The target is a bacterial MPN domain-containing protein.

Target sequence: MGLKKEHFLVIQLNTKNHILKVETVSIGSLNASIVHPREVFKDAVKNSAASIILGYNHTSGDPHPSREDCQVTERIVKGGILLGIDVIDHVIIGKGNYFSFKEEGMI

Starting binder sequence: DKNKVKKLMDEYEDKFEEIFKKNEDKLDDEQKFIIAIYKIVFARLLRKSIEDGEEDVEEIAKQIAEAIETLEEFLKQ

The predicted pose of the binder on its target:
């Protein structure tokens, strides 16, 4: 029923917030070499996305971000600022709850 | 008007649930994950727009209709 491994997703949006594409960047434990601005923005730039949403799940059920989650997120947000592709939010899904970086003021 | 805004947010939730239930048997776990994330983020964007007073009720209703349309198109893939 639910995801068995951790997935890191990028949802690409146009200026009206229509979904252009969803890209799964990583499956398995978060790896900053794989989940990197280069990989996150590659297709978003190609598709002329206005913005992106980052999605991640913690198979532990606890949606609170690790230090690595925060560091990866900060780097991606900085990349978005440089490229002019707004990172609207990063949402981590747990069991019956979620953590939103935007709601918590972290981005 | 806060009552009109509340009705629009309730309408969004109802339409989202309707789409989800109509397609639930066709959705894999990754699609459900994507839809959940989009719902959470879009609801916040709507609430923020309302709190900021940047858009009127008609514009909010338009944004809801467009969000529903994009979800329906995503599900047809």
């Amino acid at each position: 029923m639910g995801l068995k491994k951790e997935h890191f997703l990028v949802i690409q949006l146009n200026t009206k917030n229509h979904i252009l594409k969803v890209e799964t960047v990583s499956i398995g434990s978060l790896n900053a070499s794989i989940v990197h601005p280069r990989e996150v923005f590659k297709d978003a730039v190609k598709n002329s996305a206005a913005s992106i949403i980052l999605g991640y799940n913690h198979t532990s059920g606890d949606p609170h971000p690790s230090r690595e989650d925060c560091q990866v997120t900060e780097r991606i947000v900085k990349g978005g600022i440089l490229l002019g592709i707004d990172v609207i939010d990063h949402v981590i899904i747990g069991k019956g709850n979620y953590f939103s970086f935007k709601e918590e003021g972290m981005i | 008007d806060k009552n009109k805004v509340k009705k629009l947010m309730d309408e969004y939730e109802d339409k989202f649930e309707e789409i989800f239930k109509k397609n639930e048997d066709k959705l894999d776990d990754e699609q459900k994950f994507i839809i959940a994330i989009y719902k959470i983020v879009f609801a916040r964007l709507l609430r923020k727009s309302i709190e900021d007073g940047e858009e009127d009720v008609e514009e909010i209703a338009k944004q809801i209709a467009e969000a529903i349309e994009t979800l329906e198109e995503f599900l047809k893939q």

Every structure and binding outcome here is predicted from a modelled interface, not measured.

The L45F/F74Y form of the binder is predicted to grip the target about as tightly as the starting design, which remains the baseline. On the binder's second helix, Phe45 keeps leucine's contact with target Ile88 and also reaches Asn17. On its third helix, Tyr74 lies against target Ile19 and Val22, just as phenylalanine does. The extra contact and the added hydroxyl bring no net benefit together.

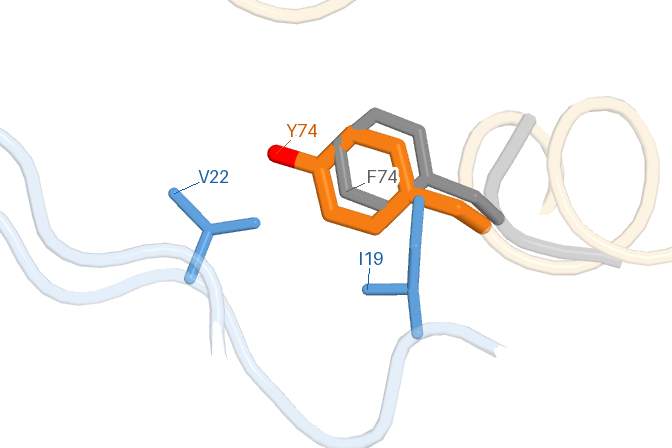
F74Y beside target Ile19 and Val22, with the old side chain in gray, the new one in orange and target residues in blue. Each close-up shows one of several predicted models, with close polar atoms joined by dashes; only those that persist from model to model count as bonds in the text.

With E30Q and V41Y, both on the second helix, the modelled grip loosens. Gln30 preserves glutamate's hydrogen bond to target Thr24. Tyr41 keeps valine's contact with target Ile53 and extends to Ile88, which binder Leu45 no longer touches. The large ring may simply displace a neighbor, and a new salt bridge from binder Arg44 to target Glu103 does not rescue the candidate.

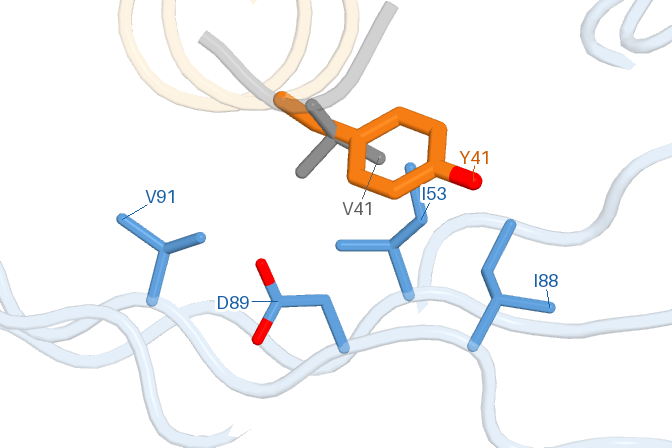
V41Y near target Ile53, Ile88, Asp89 and Val91.

For I34W with R44Y, predicted affinity falls far below the baseline. Originally, binder Ile34 rests on the target's strand residues Leu9 and Val22, while Arg44 contacts Lys102 and forms a salt bridge with Asp89. The variant cannot be placed reliably on the target, so its contacts are unknown. Tyrosine cannot supply arginine's positive charge, and tryptophan may be too large for its site.

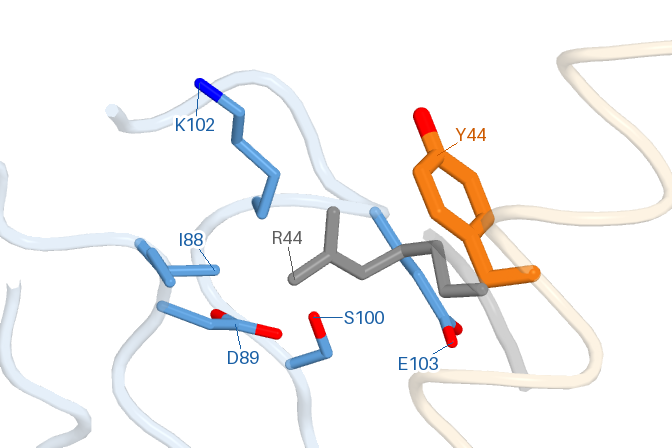
R44Y, with the variant laid onto the earlier design's pose, near target Asp89, Lys102 and Glu103.

The candidate carrying I40F and F74M has diminished computed affinity. Binder Phe40 retains isoleucine's contacts with target Val91 and Tyr98 and adds Ser100. Met74 holds target Ile19 but gives up Val22. Elsewhere, binder Arg44 loses target Lys102, and Thr70 loses His18. A flexible methionine may cover the hydrophobic patch less well than a ring, though the bulk at position 40 could also be responsible.

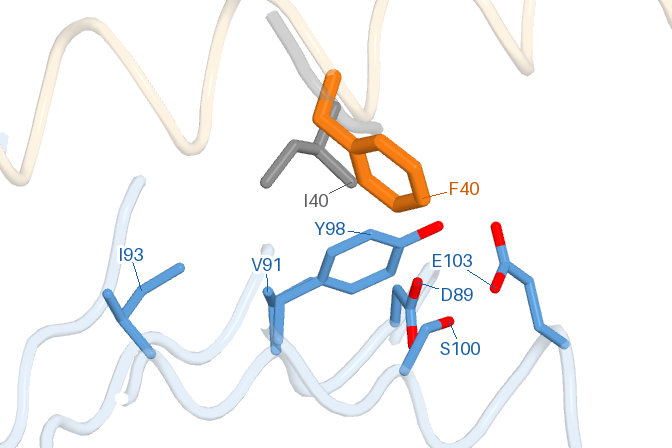
I40F near target Val91, Tyr98 and Ser100.

For I37V with F74Y, the predicted consequence for complex formation is a gain. Binder position 37 faces the target's strands, where isoleucine touches Ile11, Gly55, Val91 and Ile93; valine keeps all but Val91. Tyr74 again preserves the contacts with target Ile19 and Val22. These contacts do not explain the gain, although a shorter side chain might let the helix settle more comfortably. Both mutations enter the baseline.

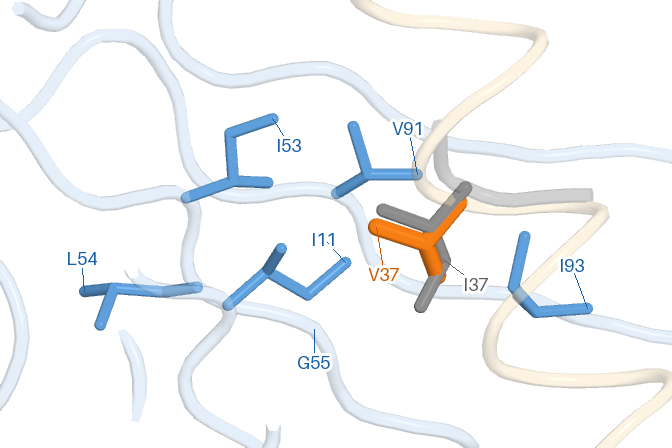
I37V among target Ile11, Gly55, Val91 and Ile93.

The F33M/V41K binder is expected to hold the target far less tightly than this new baseline. Binder Phe33 touches target Leu3, His7, Leu9, Gly55, Tyr56, Asn57 and Ile93, and methionine keeps all but His7. Lys41 stays on target Ile53 but trades valine's contact with Asp89 for Asn17, while binder Val37 loses Gly55. Placing a charge against hydrophobic Ile53, with no salt bridge to compensate, is a plausible cost.

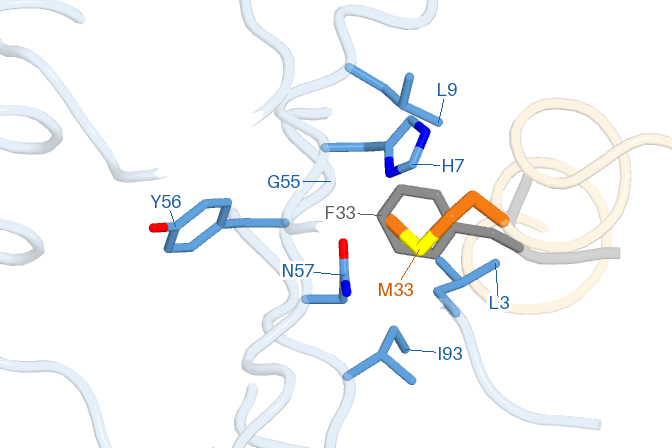
F33M near target Leu3, His7, Leu9, Tyr56 and Ile93.

When F33M is paired with I34A, the predicted grip tightens. Binder Met33 again gives up target His7, and this time reaches Met1. Ala34 retains Val22 but releases Leu9, and binder Glu30 now touches both of these target residues. Trimming position 34 may make room for that rearrangement. Methionine's presence here also suggests that Lys41 was the main liability in the previous candidate. Both mutations are carried forward, joining I37V and F74Y.

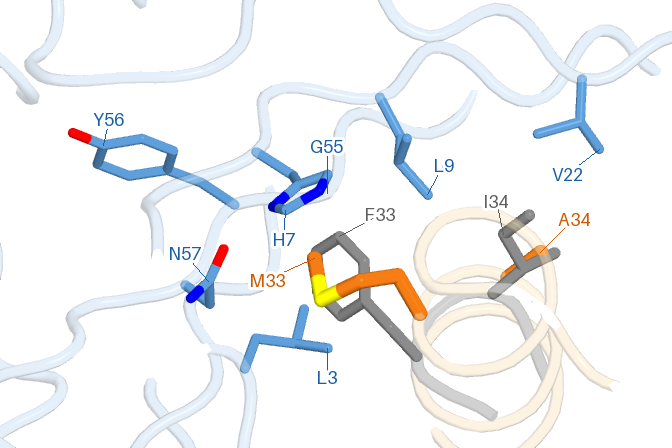
F33M and I34A beside target Leu3, His7, Leu9 and Val22.

Introducing A36T and F42M on the second helix leaves computed affinity roughly matched to the baseline, which stays as it is. Binder Ala36 only grazes target Met1 and Ile93, and threonine grazes just Ile93. Met42 touches target Asn17, as phenylalanine does. Contacts shuffle around binder Asp29 and Glu30, but the mutated positions appear peripheral enough to tolerate these replacements.

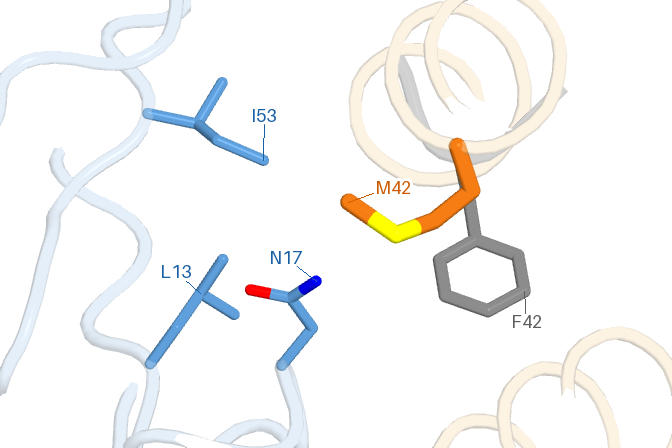
F42M near target Leu13, Asn17 and Ile53.

With Y38H and T70V, modelled affinity is diminished. Binder Tyr38 contacts target Leu13 and Ile19 and hydrogen bonds to the backbone of Asn17; the shorter histidine keeps only Ile19. On the third helix, Val70 still touches target His18 and Ile19 but lacks the hydroxyl through which threonine bonds to the Ile19 backbone. Each mutation removes a polar anchor to the same target loop, which probably accounts for the decline.

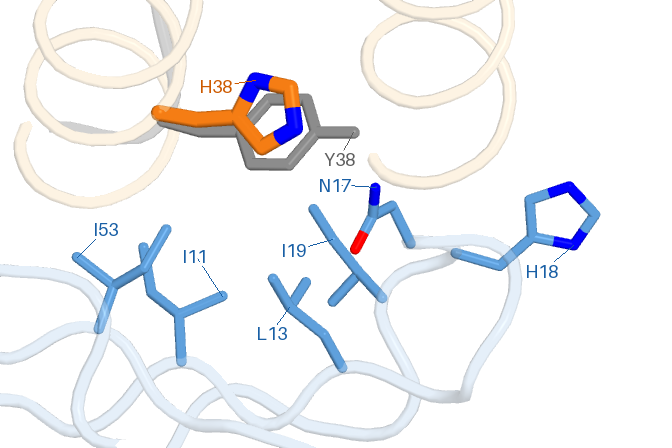
Y38H beside target Leu13, Asn17, His18 and Ile19.

F42I with Y74L brings a large predicted loss in complex formation. Binder Ile42 maintains the contact with target Asn17. Leu74, however, only brushes Ile19 and Val22, the target residues that tyrosine lies against, and binder Thr70 loses its hydrogen bond to the Ile19 backbone. The aromatic ring may help seat the third helix against this loop.

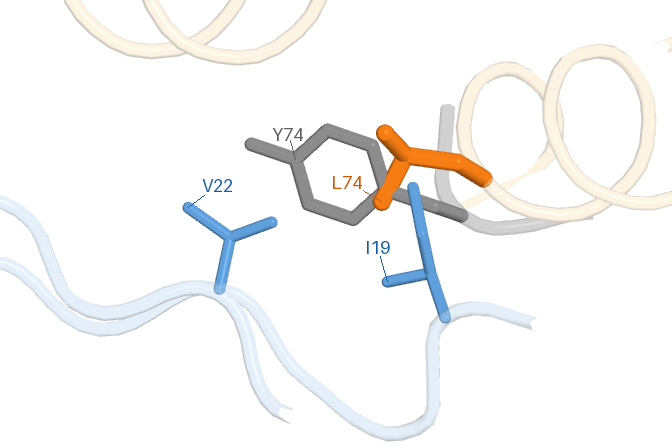
Y74L beside target Ile19 and Val22.

The I40W/V41Y form is predicted to grip the target much less tightly. Binder Trp40 keeps target Tyr98 but exchanges Val91 for Ile93, and Tyr41 keeps Ile53 but exchanges Asp89 for Ile88. Although binder Arg47 gains a hydrogen bond to Tyr98, binder Tyr38, Phe42 and Glu66 lose target Leu13, Asn17 and His18, respectively. Adjacent bulky rings may lever the binder away from that side of the site.

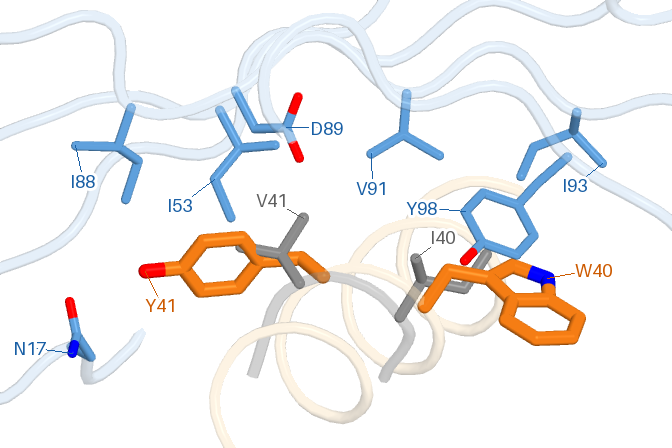
V41Y and I40W near target Ile53, Ile88, Val91, Ile93 and Tyr98.

The modelled grip of the L45V/L71I variant neither tightens nor loosens appreciably, and the baseline is kept. Binder Leu45 by now only skims target Asn17, and valine makes no consistent contact. Position 71, on the third helix, brushes target Ile19 as either leucine or isoleucine. Neither position seems to contribute much, and the accompanying loss of contact between binder Glu66 and target His18 is tolerated.

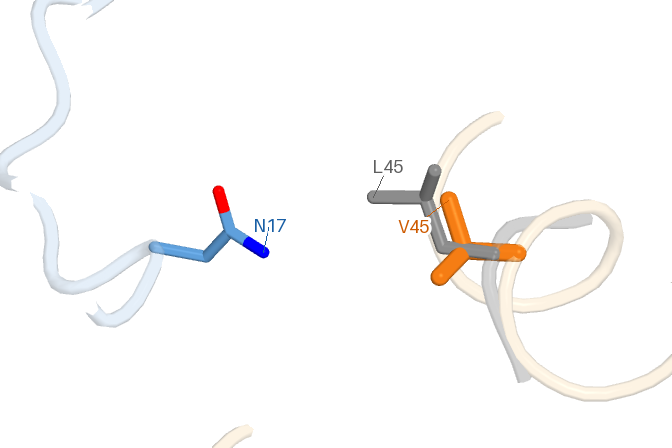
L45V near target Asn17.

For E30F with Y74L, expected affinity drops steeply relative to the baseline. Binder Glu30 touches target Leu9 and Val22 and hydrogen bonds to both the side chain and backbone of Thr24. Phenylalanine spreads across those residues and His7 but cannot form such bonds. Leu74 loses target Val22, and binder Thr70 again loses its bond to the Ile19 backbone. That recurrence implicates Leu74, leaving the separate cost of Phe30 uncertain.

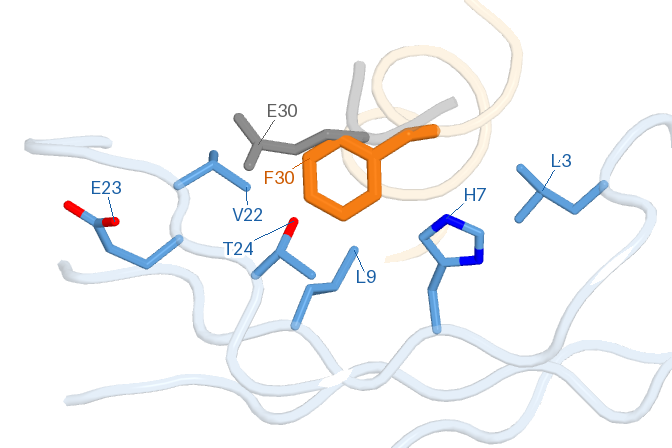
E30F near target His7, Leu9, Val22 and Thr24.

The D29L/Y74R candidate shows greatly diminished predicted affinity. On the second helix, Leu29 keeps aspartate's contact with target His7 but leaves Leu3 for Leu9 and Asn57. Arg74 finds no stable partner, abandoning target Ile19 and Val22, a hydrophobic patch ill suited to a charged side chain. Binder Glu30 also loses its bond to the Thr24 backbone, and Met33 loses Leu3, so the disturbance involves both helices.

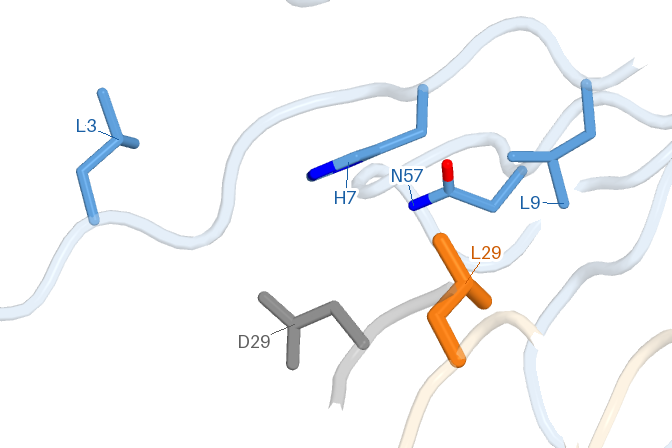
D29L near target Leu3, His7, Leu9 and Asn57.

The computed consequence of A34W with L45I is a large loss in binding. Binder Trp34 contacts target His7 and Leu9 instead of alanine's partner, Val22, while Glu30 loses Val22 and its bond to the Thr24 backbone. Ile45, replacing a marginal leucine, now reaches target Leu13, Asn17, Ile19 and Ile53. Together these changes suggest that the helix has shifted to accommodate tryptophan, so the added contacts need not mean a better fit.

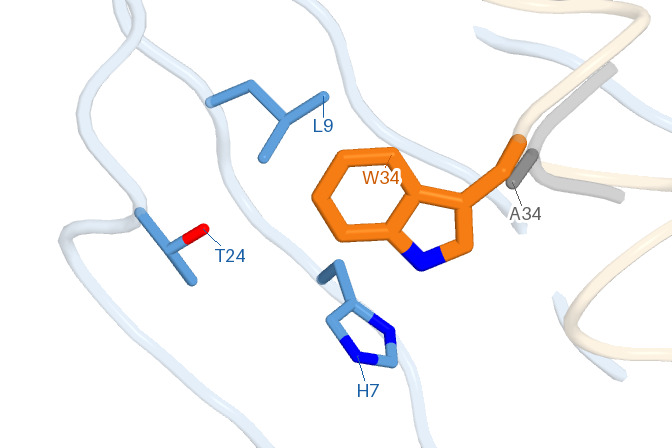
A34W, with the old binder laid onto the new pose, near target His7, Leu9 and Thr24.

The D29L/V37E binder is predicted to hold the target less tightly. Here Leu29 keeps target Leu3 and swaps His7 for Gly2. Glu37 retains valine's contacts with target Gly55, Val91 and Ile93, loses Ile11 and gains a hydrogen bond to the Tyr56 backbone. That bond probably cannot repay the cost of burying a carboxylate among hydrophobic residues. Binder Glu30 also slips off target Leu9, Val22 and the Thr24 backbone.

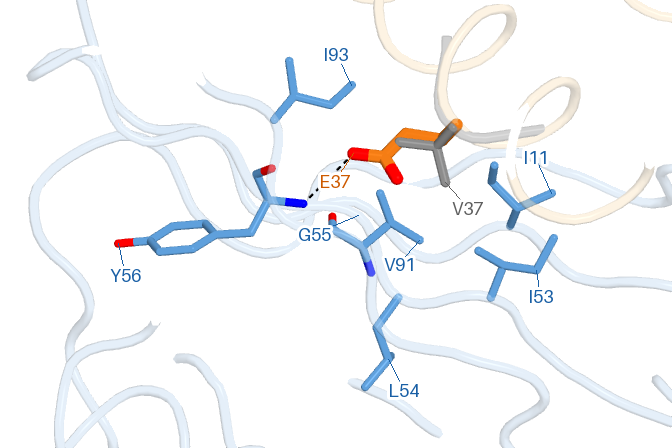
V37E among target Ile11, Gly55, Tyr56, Val91 and Ile93.

The best design overall carries F33M, I34A, I37V and F74Y. Its predicted binding is far better than that of the starting design, and its interface is modelled with confidence.

Final binder sequence: DKNKVKKLMDEYEDKFEEIFKKNEDKLDDEQKMAIAVYKIVFARLLRKSIEDGEEDVEEIAKQIAEAIETLEEYLKQ

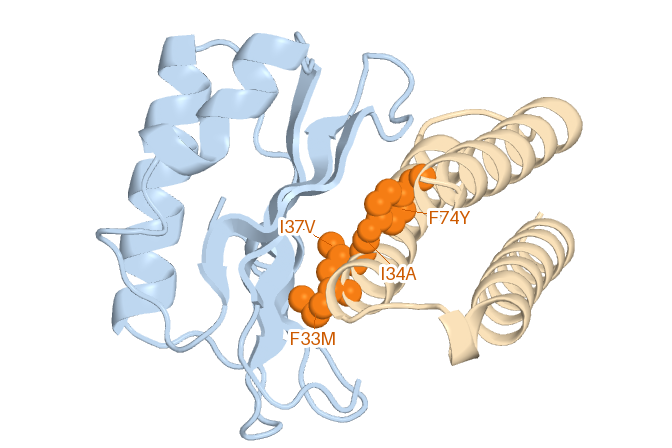
The final complex, with the target in pale blue, the binder in pale orange and side chains that differ from the start as orange spheres.

For this target, the predictions favor a helix that presents modestly sized hydrophobic side chains to the strands. On the binder, that means Met33 across target Leu3, Leu9 and Ile93, Ala34 against Val22, Val37 over Ile11 and Gly55, Ile40 against Val91 and Tyr98, and Val41 against Ile53. From the third helix, they favor an aromatic ring at position 74 to cover target Ile19 and Val22.

Around this core, they favor keeping the binder's polar anchors: Glu30 bonded to target Thr24, Tyr38 and Thr70 bonded to the backbones of Asn17 and Ile19, and Arg44 paired with Asp89. Binder positions 36, 42, 45 and 71 tolerate some substitutions without evident benefit.

The predictions disfavor large rings at binder positions 34, 40 and 41, charges at 37, 41 and 74, and replacing the ring at 74 with leucine or methionine. Because the mutations come in pairs, these preferences are inferences, best supported where the same pattern recurs with different partners.